# Substitutions in a nanobody against a DUF2294 domain-containing protein from Actinomycetota

## Target and binding site

The target was a DUF2294 domain-containing protein from Actinomycetota; the chain modelled may be one domain of a longer protein.

Target sequence: MAIADGPLDGEALLSAITDAMIGLHERYYHRPPVTAKCQLMGDDLLACVLGSVYTDVEKTLIEIERAPIVQDNRNAFQRAMEGRFISAVETLSGRAVVLFISSHNIGPDLEVELFFFADPP

The binder was a nanobody (VHH), a single antibody domain that contacts its target mainly through three loops, CDR1, CDR2 and CDR3. Its residues are numbered sequentially along the chain shown.

Starting nanobody sequence: QVQLQESGGGLVQAGSSLRLACAATGSVTSNSNLGWYRQAPGKQRGMVAIILAKGVAVYADSVKGRFTISRDNAKNTVYLQMNSLKPEDTATYYCHATVQYYTGGRRYTEHYWGQGTQVTVSS

Predicted complex (target, then binder):
């Protein structure tokens, strides 16, 4: 019987998580972020920063000073996507995520996804 | 609560193709992540490919461009199409699933493994 603890680690883990974040954004927003960078801080915080994430419609809304609509939409969408983001990270890392925080910025165009891992068993 | 059954392994020559299949039963849903890991003798089990929601696929660098993962949600089956096989692809290939459960307001993720299927690539 195999033990379910063979996750990726190090550079390979970060690359796989980066690919997952790009792919999920592309599939659900029909537009991938232009930049993506993930880093593990200490032993228990995974941070992913995605750049140039807004769609053309969202950019237009920001340009005509309706940014709160974009923020509301992104907040609602990130809540809806939380399970998918967490599931991807848990699958690839083999670690449990106890807290997910997502935030986005209007200018510059950045989105931050933070995944806090449970203590090691 | 989840059972995974692999098929399609075998002995092939380098440059050949194989297609692995893994049938999942139990509490796997379209939101469950499915995938393939492999383990060669003396090595740790390593990720090959994982398929996420809406067919989002993630691959190990060593197989990008040669392997394709796909799933059929109606059959709860995940496939690994392996093209341009190399001797270094020789390994036992394990099907893997993660399933999220909610109990008492808490979320738990469980990992499930198949028994493995052998792929041997001769030069």
């Amino acid at each position: 019987m195999a033990i379910a603890d063979g996750p990726l680690d190090g550079e390979a883990l970060l690359s796989a998580i980066t690919d997952a974040m790009i792919g999920l954004h592309e599939r659900y927003y029909h537009r991938p972020p232009v930049t993506a960078k993930c880093q593990l801080m200490g032993d228990d915080l995974l941070a992913c920063v995605l750049g140039s994430v807004y769609t053309d419609v969202e950019k237009t809304l920001i340009e005509i000073e309706r940014a709160p609509i974009v923020q509301d939409n992104r907040n609602a969408f990130q809540r809806a996507m939380e399970g998918r983001f967490i599931s991807a990270v848990e699958t690839l890392s083999g670690r449990a995520v106890v807290l997910f925080i997502s935030s986005h910025n209007i200018g510059p165009d950045l989105e931050v996804e933070l995944f806090f891992f449970a203590d090691p068993p | 609560q989840v059972q995974l059954q692999e098929s399609g392994g075998g002995l092939v020559q380098a440059g050949s193709s194989l297609r692995l299949a893994c049938a999942a039963t139990g509490s796997v849903t379209s939101n469950s992540n499915l995938g393939w890991y492999r383990q060669a003798p003396g090595k740790q089990r390593g990720m090959v490919a994982i398929i996420l929601a809406k067919g989002v696929a993630v691959y190990a660098d060593s197989v990008k461009g040669r392997f394709t993962i796909s799933r059929d949600n109606a059959k709860n089956t995940v496939y690994l199409q392996m093209n341009s096989l190399k001797p270094e692809d020789t390994a036992t290939y394990y099907c893997h699933a993660t399933v999220q459960y909610y109990t008492g307001g808490r979320r738990y993720t469980e990992h499930y493994w198949g028994q493995g299927t052998q792929v041997t690539v001769s030069s």

All structures and outcomes described here were computed, not measured, so every effect on binding is a prediction drawn from modelled complexes.

The site on the target was largely helical. One stretch ran from A16 to Y28 and another from M81 to L92, with a loop from A4 to L8 at the edge. It mixed small and greasy residues (A16, A20, L24, A88, L92) with charged ones (D19, R27, R84, E90).

In the starting design, CDR2 covered the greasy part: L52 packed against target A20, L24 and A88, and V58 against A16, D19 and A20. K54 lay against target R27 and Y28, and A53 against Y28. In CDR1, N33 hydrogen-bonded to target S87 and T91. In CDR3, T98 hydrogen-bonded to T91, T109 hydrogen-bonded to E90, and R107 formed a salt bridge with E90. Framework residue K64 paired with target D19.

Each design below was compared with the reference, meaning the best design up to that point.

## N33G + A53L

Regarding the target, the N33G + A53L design was predicted to be a far worse binder than the reference, which stayed as it was. In the reference, N33 in CDR1 hydrogen-bonded to target S87 and T91 and packed against T91, while A53 in CDR2 packed against Y28. Neither new residue was placed reliably in the model, so no replacement contacts could be read. Glycine has no side chain with which to replace asparagine's hydrogen bonds, which may have contributed, but the share of A53L is unknown.

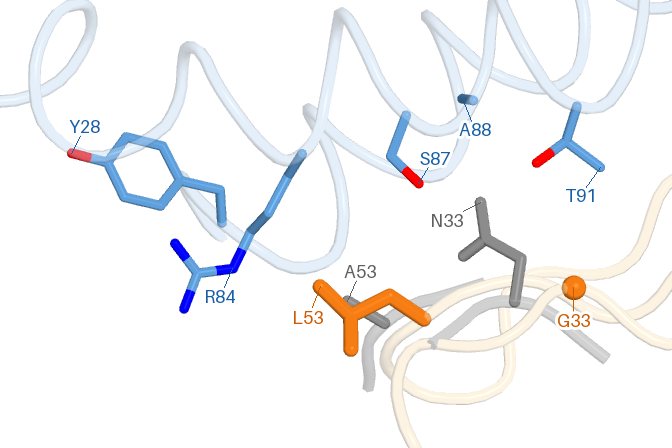
Close-up of N33G and A53L, with the old side chains in gray, the new ones in orange and target residues Y28, R84, S87, A88 and T91 in blue. Here and below, any dashes link polar atoms that lie close in one sampled model; the description keeps to bonds found in a majority of the models.

## H111F

When H111F was introduced into the reference, predicted binding to the target was left essentially unchanged, and the reference was kept. H111, near the end of CDR3, made only slight contact with target E90, T91 and G94. F111 packed more firmly against E90 and G94. The contacts do not show why this brought no predicted gain; one possibility is that an aromatic ring finds little greasy surface beside a charged glutamate and a glycine.

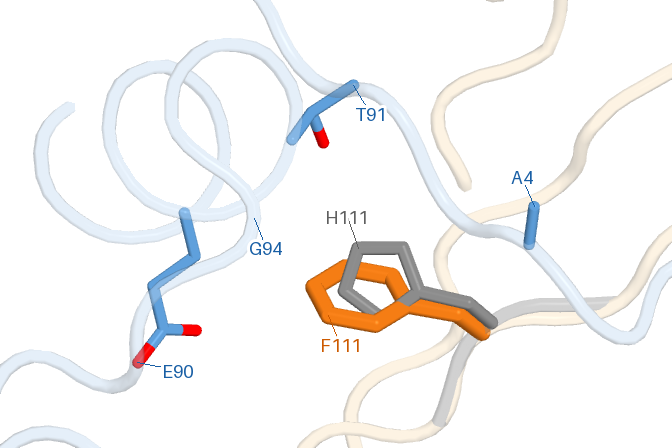
Close-up of H111F with target residues A4, E90, T91 and G94.

## T109V

The effect of T109V was predicted to be unfavorable for binding, and the reference was not replaced. T109 in CDR3 hydrogen-bonded to target E90, whereas V109 only grazed it. Valine is similar in size to threonine but lacks the hydroxyl group, so the lost hydrogen bond is the likely reason. Several contacts shifted elsewhere: N31 gained a hydrogen bond to target R84, while T98 lost its packing on T91.

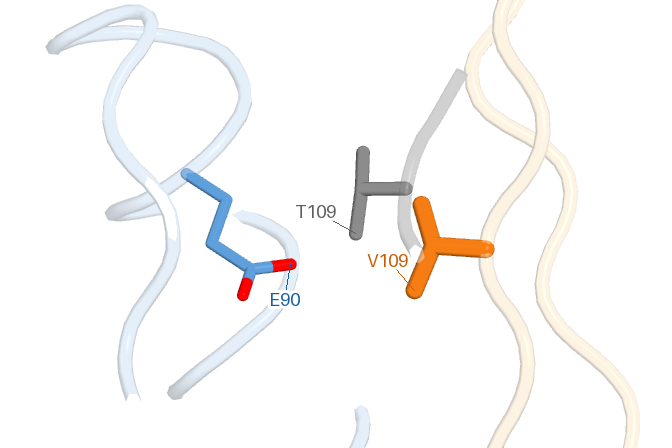
Close-up of T109V with target residue E90.

## K54L

Regarding the target, the K54L design was predicted to be a better binder than the reference, and it became the new reference. K54 in CDR2 packed against target R27 and Y28, and its backbone hydrogen-bonded to R27. L54 kept all of these contacts and also packed against R84. Lysine and arginine are both positively charged, so a neutral, greasy side chain probably suits the space beside R27 and R84 better. In the new model, N31 hydrogen-bonded to R84 and the backbone of G55 hydrogen-bonded to R27, while L52 no longer packed on L24.

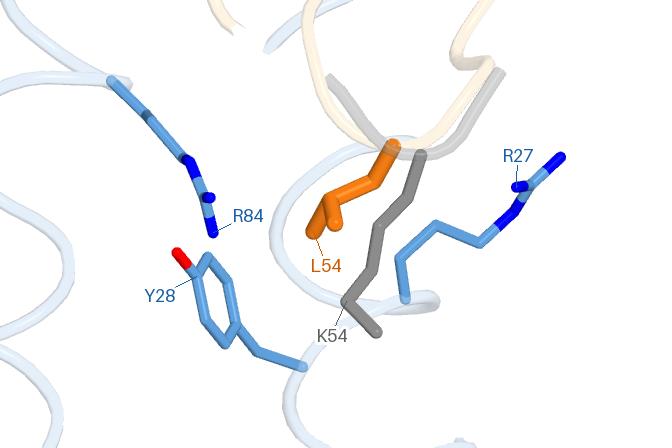
Close-up of K54L with target residues R27, Y28 and R84.

## H111F, with L54 in place

When H111F was introduced into the updated reference, predicted binding was again about the same, and the reference stood. As before, the slight contacts of H111 with target E90, T91 and G94 gave way to packing of F111 on E90 and G94. The contacts again do not explain the absence of a gain. The change at position 54 had not altered how this position responded.

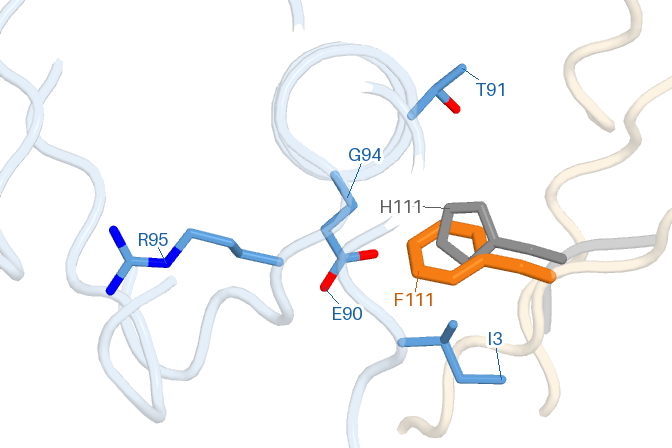
Close-up of H111F in the updated reference, with target residues I3, E90, T91, G94 and R95.

## L52Y + G55A

The combined effect of L52Y + G55A was predicted to be strongly unfavorable for binding, and the reference was retained. L52, in the middle of CDR2, packed against target A20 and A88, and the backbone of G55 hydrogen-bonded to R27. Neither Y52 nor A55 had a dependable position in the model. Tyrosine is bulkier than leucine and may not fit against the two alanines, though this pair alone cannot separate its effect from that of G55A.

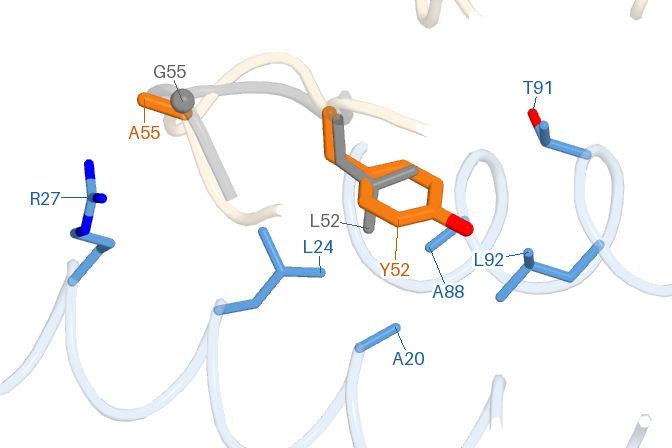
Close-up of L52Y and G55A, the variant laid onto the earlier design's pose, with target residues A20, L24, R27, A88, T91 and L92.

## G55D

Regarding the target, the G55D design was predicted to be about as good a binder as the reference, which was not replaced. The backbone hydrogen bond from G55 to target R27 disappeared, and D55 made only slight contact with that arginine. Since the predicted outcome hardly moved, the lost hydrogen bond probably carried little weight.

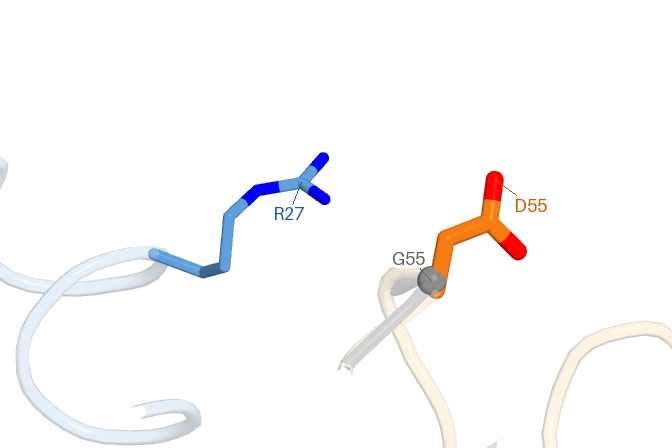
Close-up of G55D with target residue R27.

## R107M + T109E

When R107M and T109E were introduced together into the reference, predicted binding was greatly weakened, and the reference was kept. Both positions are in CDR3. R107 had packed against target I86, formed a salt bridge with E90 and hydrogen-bonded to the backbone of V97; M107 merely touched G83. T109 had hydrogen-bonded to E90, whereas E109 turned to S87, leaving its negative charge near that of E90. The pair thus replaced an attraction at E90 with a likely repulsion, but the two contributions cannot be divided.

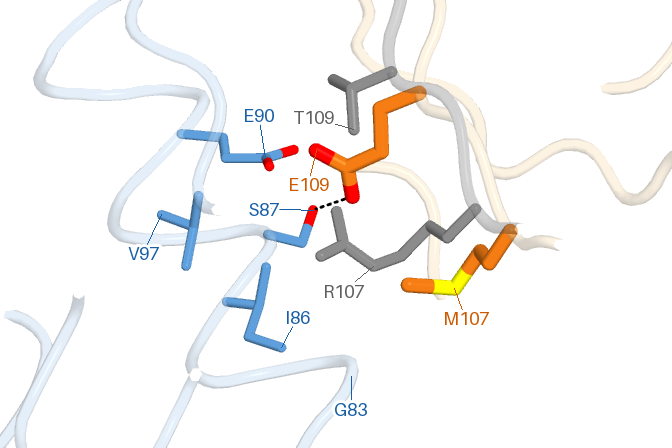
Close-up of R107M and T109E with target residues G83, I86, S87, E90 and V97.

## L52Y + R107G

The effect of L52Y + R107G was predicted to be highly unfavorable for binding, and the reference remained in place. L52 lost its packing on target A20 and A88, and R107 lost its contacts with I86, E90 and V97. Neither replacement was positioned with confidence. Loss of the arginine's charge could account for part of the drop, but this design does not show how much belongs to each substitution.

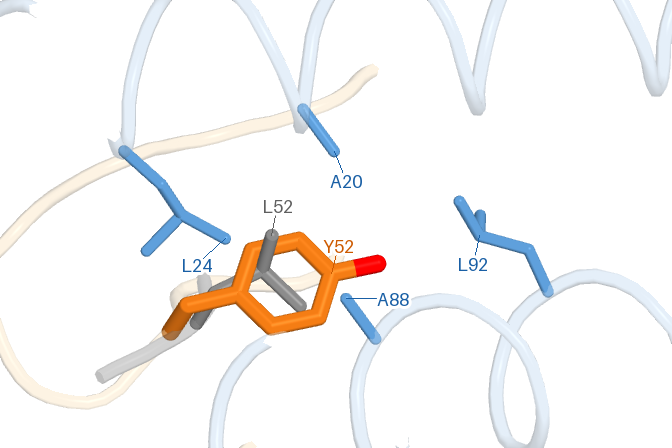
Close-up of L52Y with target residues A20, L24, A88 and L92.

## R107G

Regarding the target, the R107G design was predicted to be a worse binder than the reference, which was kept. G107 held no lasting contact with the target, so the packing on I86, the salt bridge with E90 and the hydrogen bond to the V97 backbone were all gone. Glycine offers neither charge nor bulk, which plausibly explains the loss. The drop was smaller than when L52Y was also present, which suggests that tyrosine at position 52 did harm of its own.

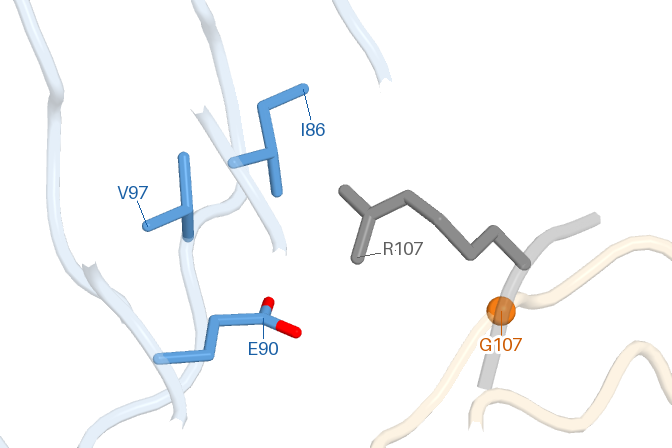
Close-up of R107G with target residues I86, E90 and V97.

## Y101E + T109S

When Y101E and T109S were introduced into the reference, predicted binding stayed about the same, and the reference was unchanged. Position 101 in CDR3 had no lasting contact with the target before or after. S109 kept both the hydrogen bond to target E90 and the packing against it. Serine shares threonine's hydroxyl group, which probably explains why it was tolerated.

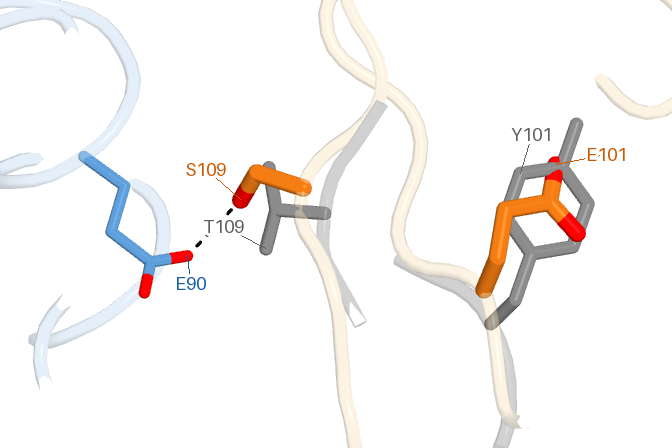
Close-up of T109S and Y101E with target residue E90.

## H96T + T98R

The effect of H96T + T98R was predicted to be unfavorable for binding, and the reference stayed. H96, early in CDR3, had only brushed target T91, and T96 lost even that. T98 had hydrogen-bonded to T91 and packed on it; R98 kept only the packing. T109 also stopped packing on E90. The missing hydrogen bond at T91 is a plausible cause, although the two substitutions were not tested apart.

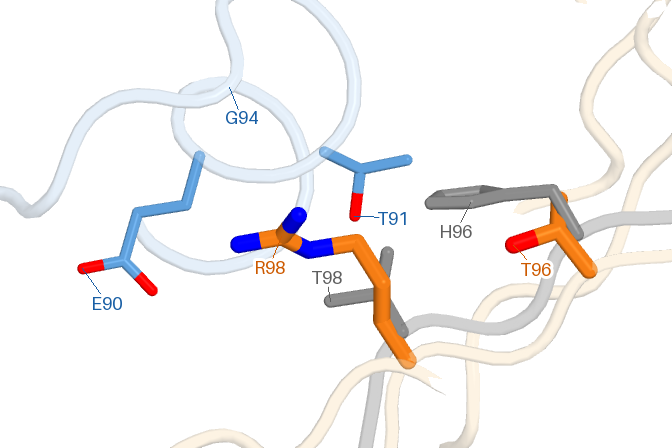
Close-up of T98R and H96T with target residues E90, T91 and G94.

## N31L

Regarding the target, the N31L design was predicted to be a worse binder than the reference, which was not replaced. N31 in CDR1 hydrogen-bonded to target R84, while L31 made no lasting contact. Leucine's side chain cannot form hydrogen bonds, so it probably had little to offer the charged arginine.

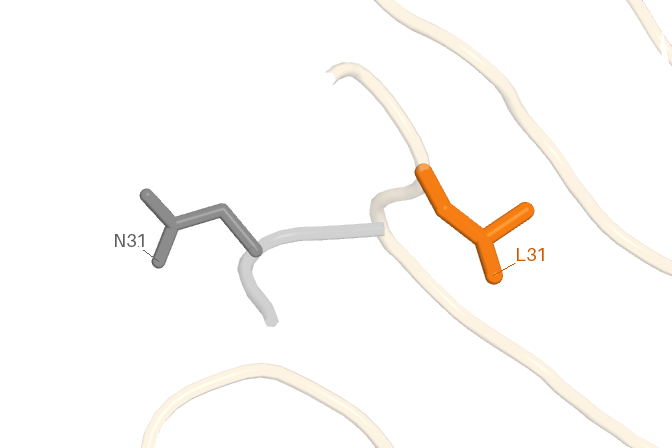
Close-up of N31L, the old binder laid onto the new pose, with no target residue close enough to be drawn.

## V58M + T98A

When V58M and T98A were introduced into the reference, predicted binding was weakened, and the reference was kept. M58 in CDR2 still packed on target A16 and A20 and added L92. A98 packed on T91 but lost the hydrogen bond, since alanine has no hydroxyl group. The salt bridge between K64 and target D19 was also lost. Lost polar contacts may have outweighed the extra packing, but the share of each substitution is unresolved.

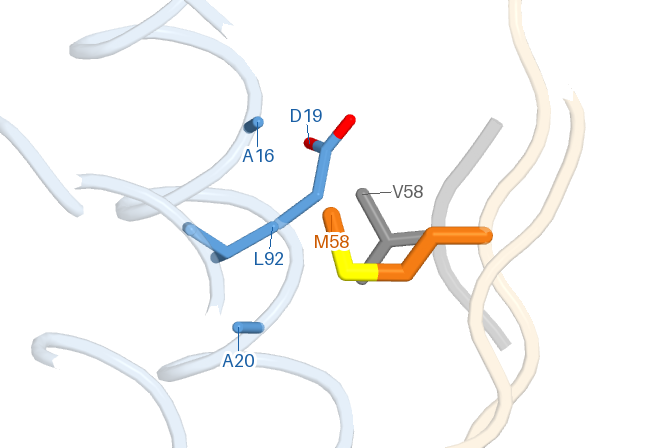
Close-up of V58M with target residues A16, D19, A20 and L92.

## N31D + Q100Y

The effect of N31D + Q100Y was predicted to be favorable for binding, and this design became the new reference. D31 replaced N31's hydrogen bond to target R84 with a salt bridge and also packed against that residue. In CDR3, Q100 had hydrogen-bonded to the G83 backbone and packed on S87; Y100 packed on both. R107 exchanged its hydrogen bond to the V97 backbone for one to the G83 backbone. Opposite charges at D31 and R84 offer a reasonable explanation, but the gain belongs to the pair.

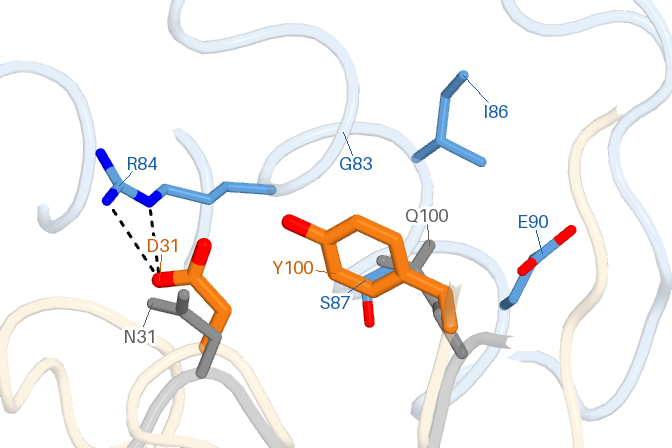
Close-up of Q100Y and N31D with target residues G83, R84, I86, S87 and E90.

## L52V + T109Q

Regarding the target, the L52V + T109Q design was predicted to be a far worse binder than the reference, which stayed in place. V52 packed on target L24 and A88 but no longer on A20. Q109 still packed on E90 but lost the hydrogen bond, while Y100 gained one to E90. Other contacts loosened: D31 no longer packed on R84, N33 lost its hydrogen bond to S87, and Y37 lost one to the T91 backbone. Valine's smaller side chain may have filled the site less well, though T109Q may share the blame.

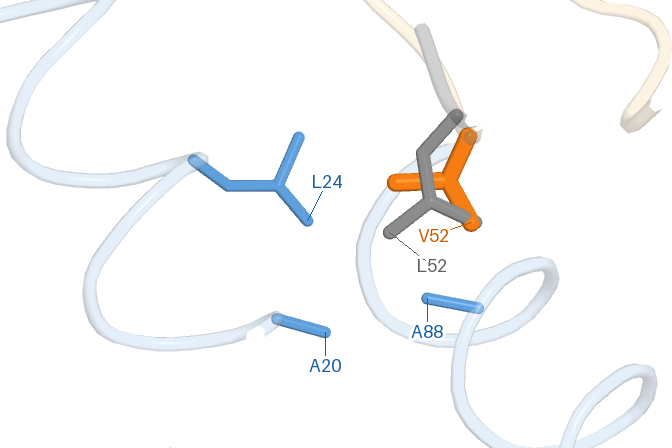
Close-up of L52V with target residues A20, L24 and A88.

## Final design

The best design overall was the starting nanobody carrying N31D, K54L and Q100Y, and it was predicted to bind better than the start.

Final nanobody sequence: QVQLQESGGGLVQAGSSLRLACAATGSVTSDSNLGWYRQAPGKQRGMVAIILALGVAVYADSVKGRFTISRDNAKNTVYLQMNSLKPEDTATYYCHATVYYYTGGRRYTEHYWGQGTQVTVSS

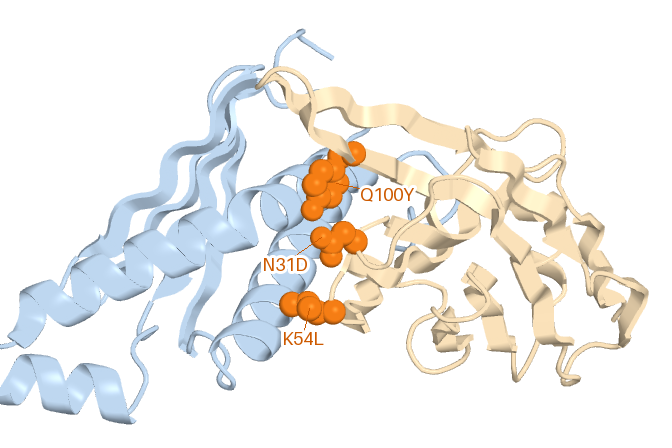
The whole final complex, with the target in pale blue, the binder in pale orange and the side chains that differ from the start as orange spheres.

## What this target wants from a binder

The predictions favor a greasy CDR2 center flanked by well-matched polar contacts. Position 52 appears to need leucine against target A20 and A88: every design with tyrosine or valine there fell far behind, although each also carried a second substitution. Position 54 favors a neutral, greasy side chain over lysine beside R27, the clearest single gain.

Around the target's charged residues, the binder's charge and hydrogen bonding matter. Position 31 should offer R84 a polar partner. Leucine was worse there, and aspartate belonged to a favorable pair with Y100, so neither can claim that gain alone. Position 107 favors arginine, which pairs with E90. Position 109 favors a small side chain with a hydroxyl group: serine was tolerated alongside Y101E, while valine was worse. Glutamate and glutamine appeared only in much weaker pairs.

Threonine at 98 and asparagine at 33 are best kept for their hydrogen bonds to the target, though they were replaced only in combinations. Positions 55 and 111 have more freedom, since G55D and H111F changed little. The main things to avoid are bulk at position 52, negative charge near E90, and greasy side chains where R84 or E90 needs a polar partner.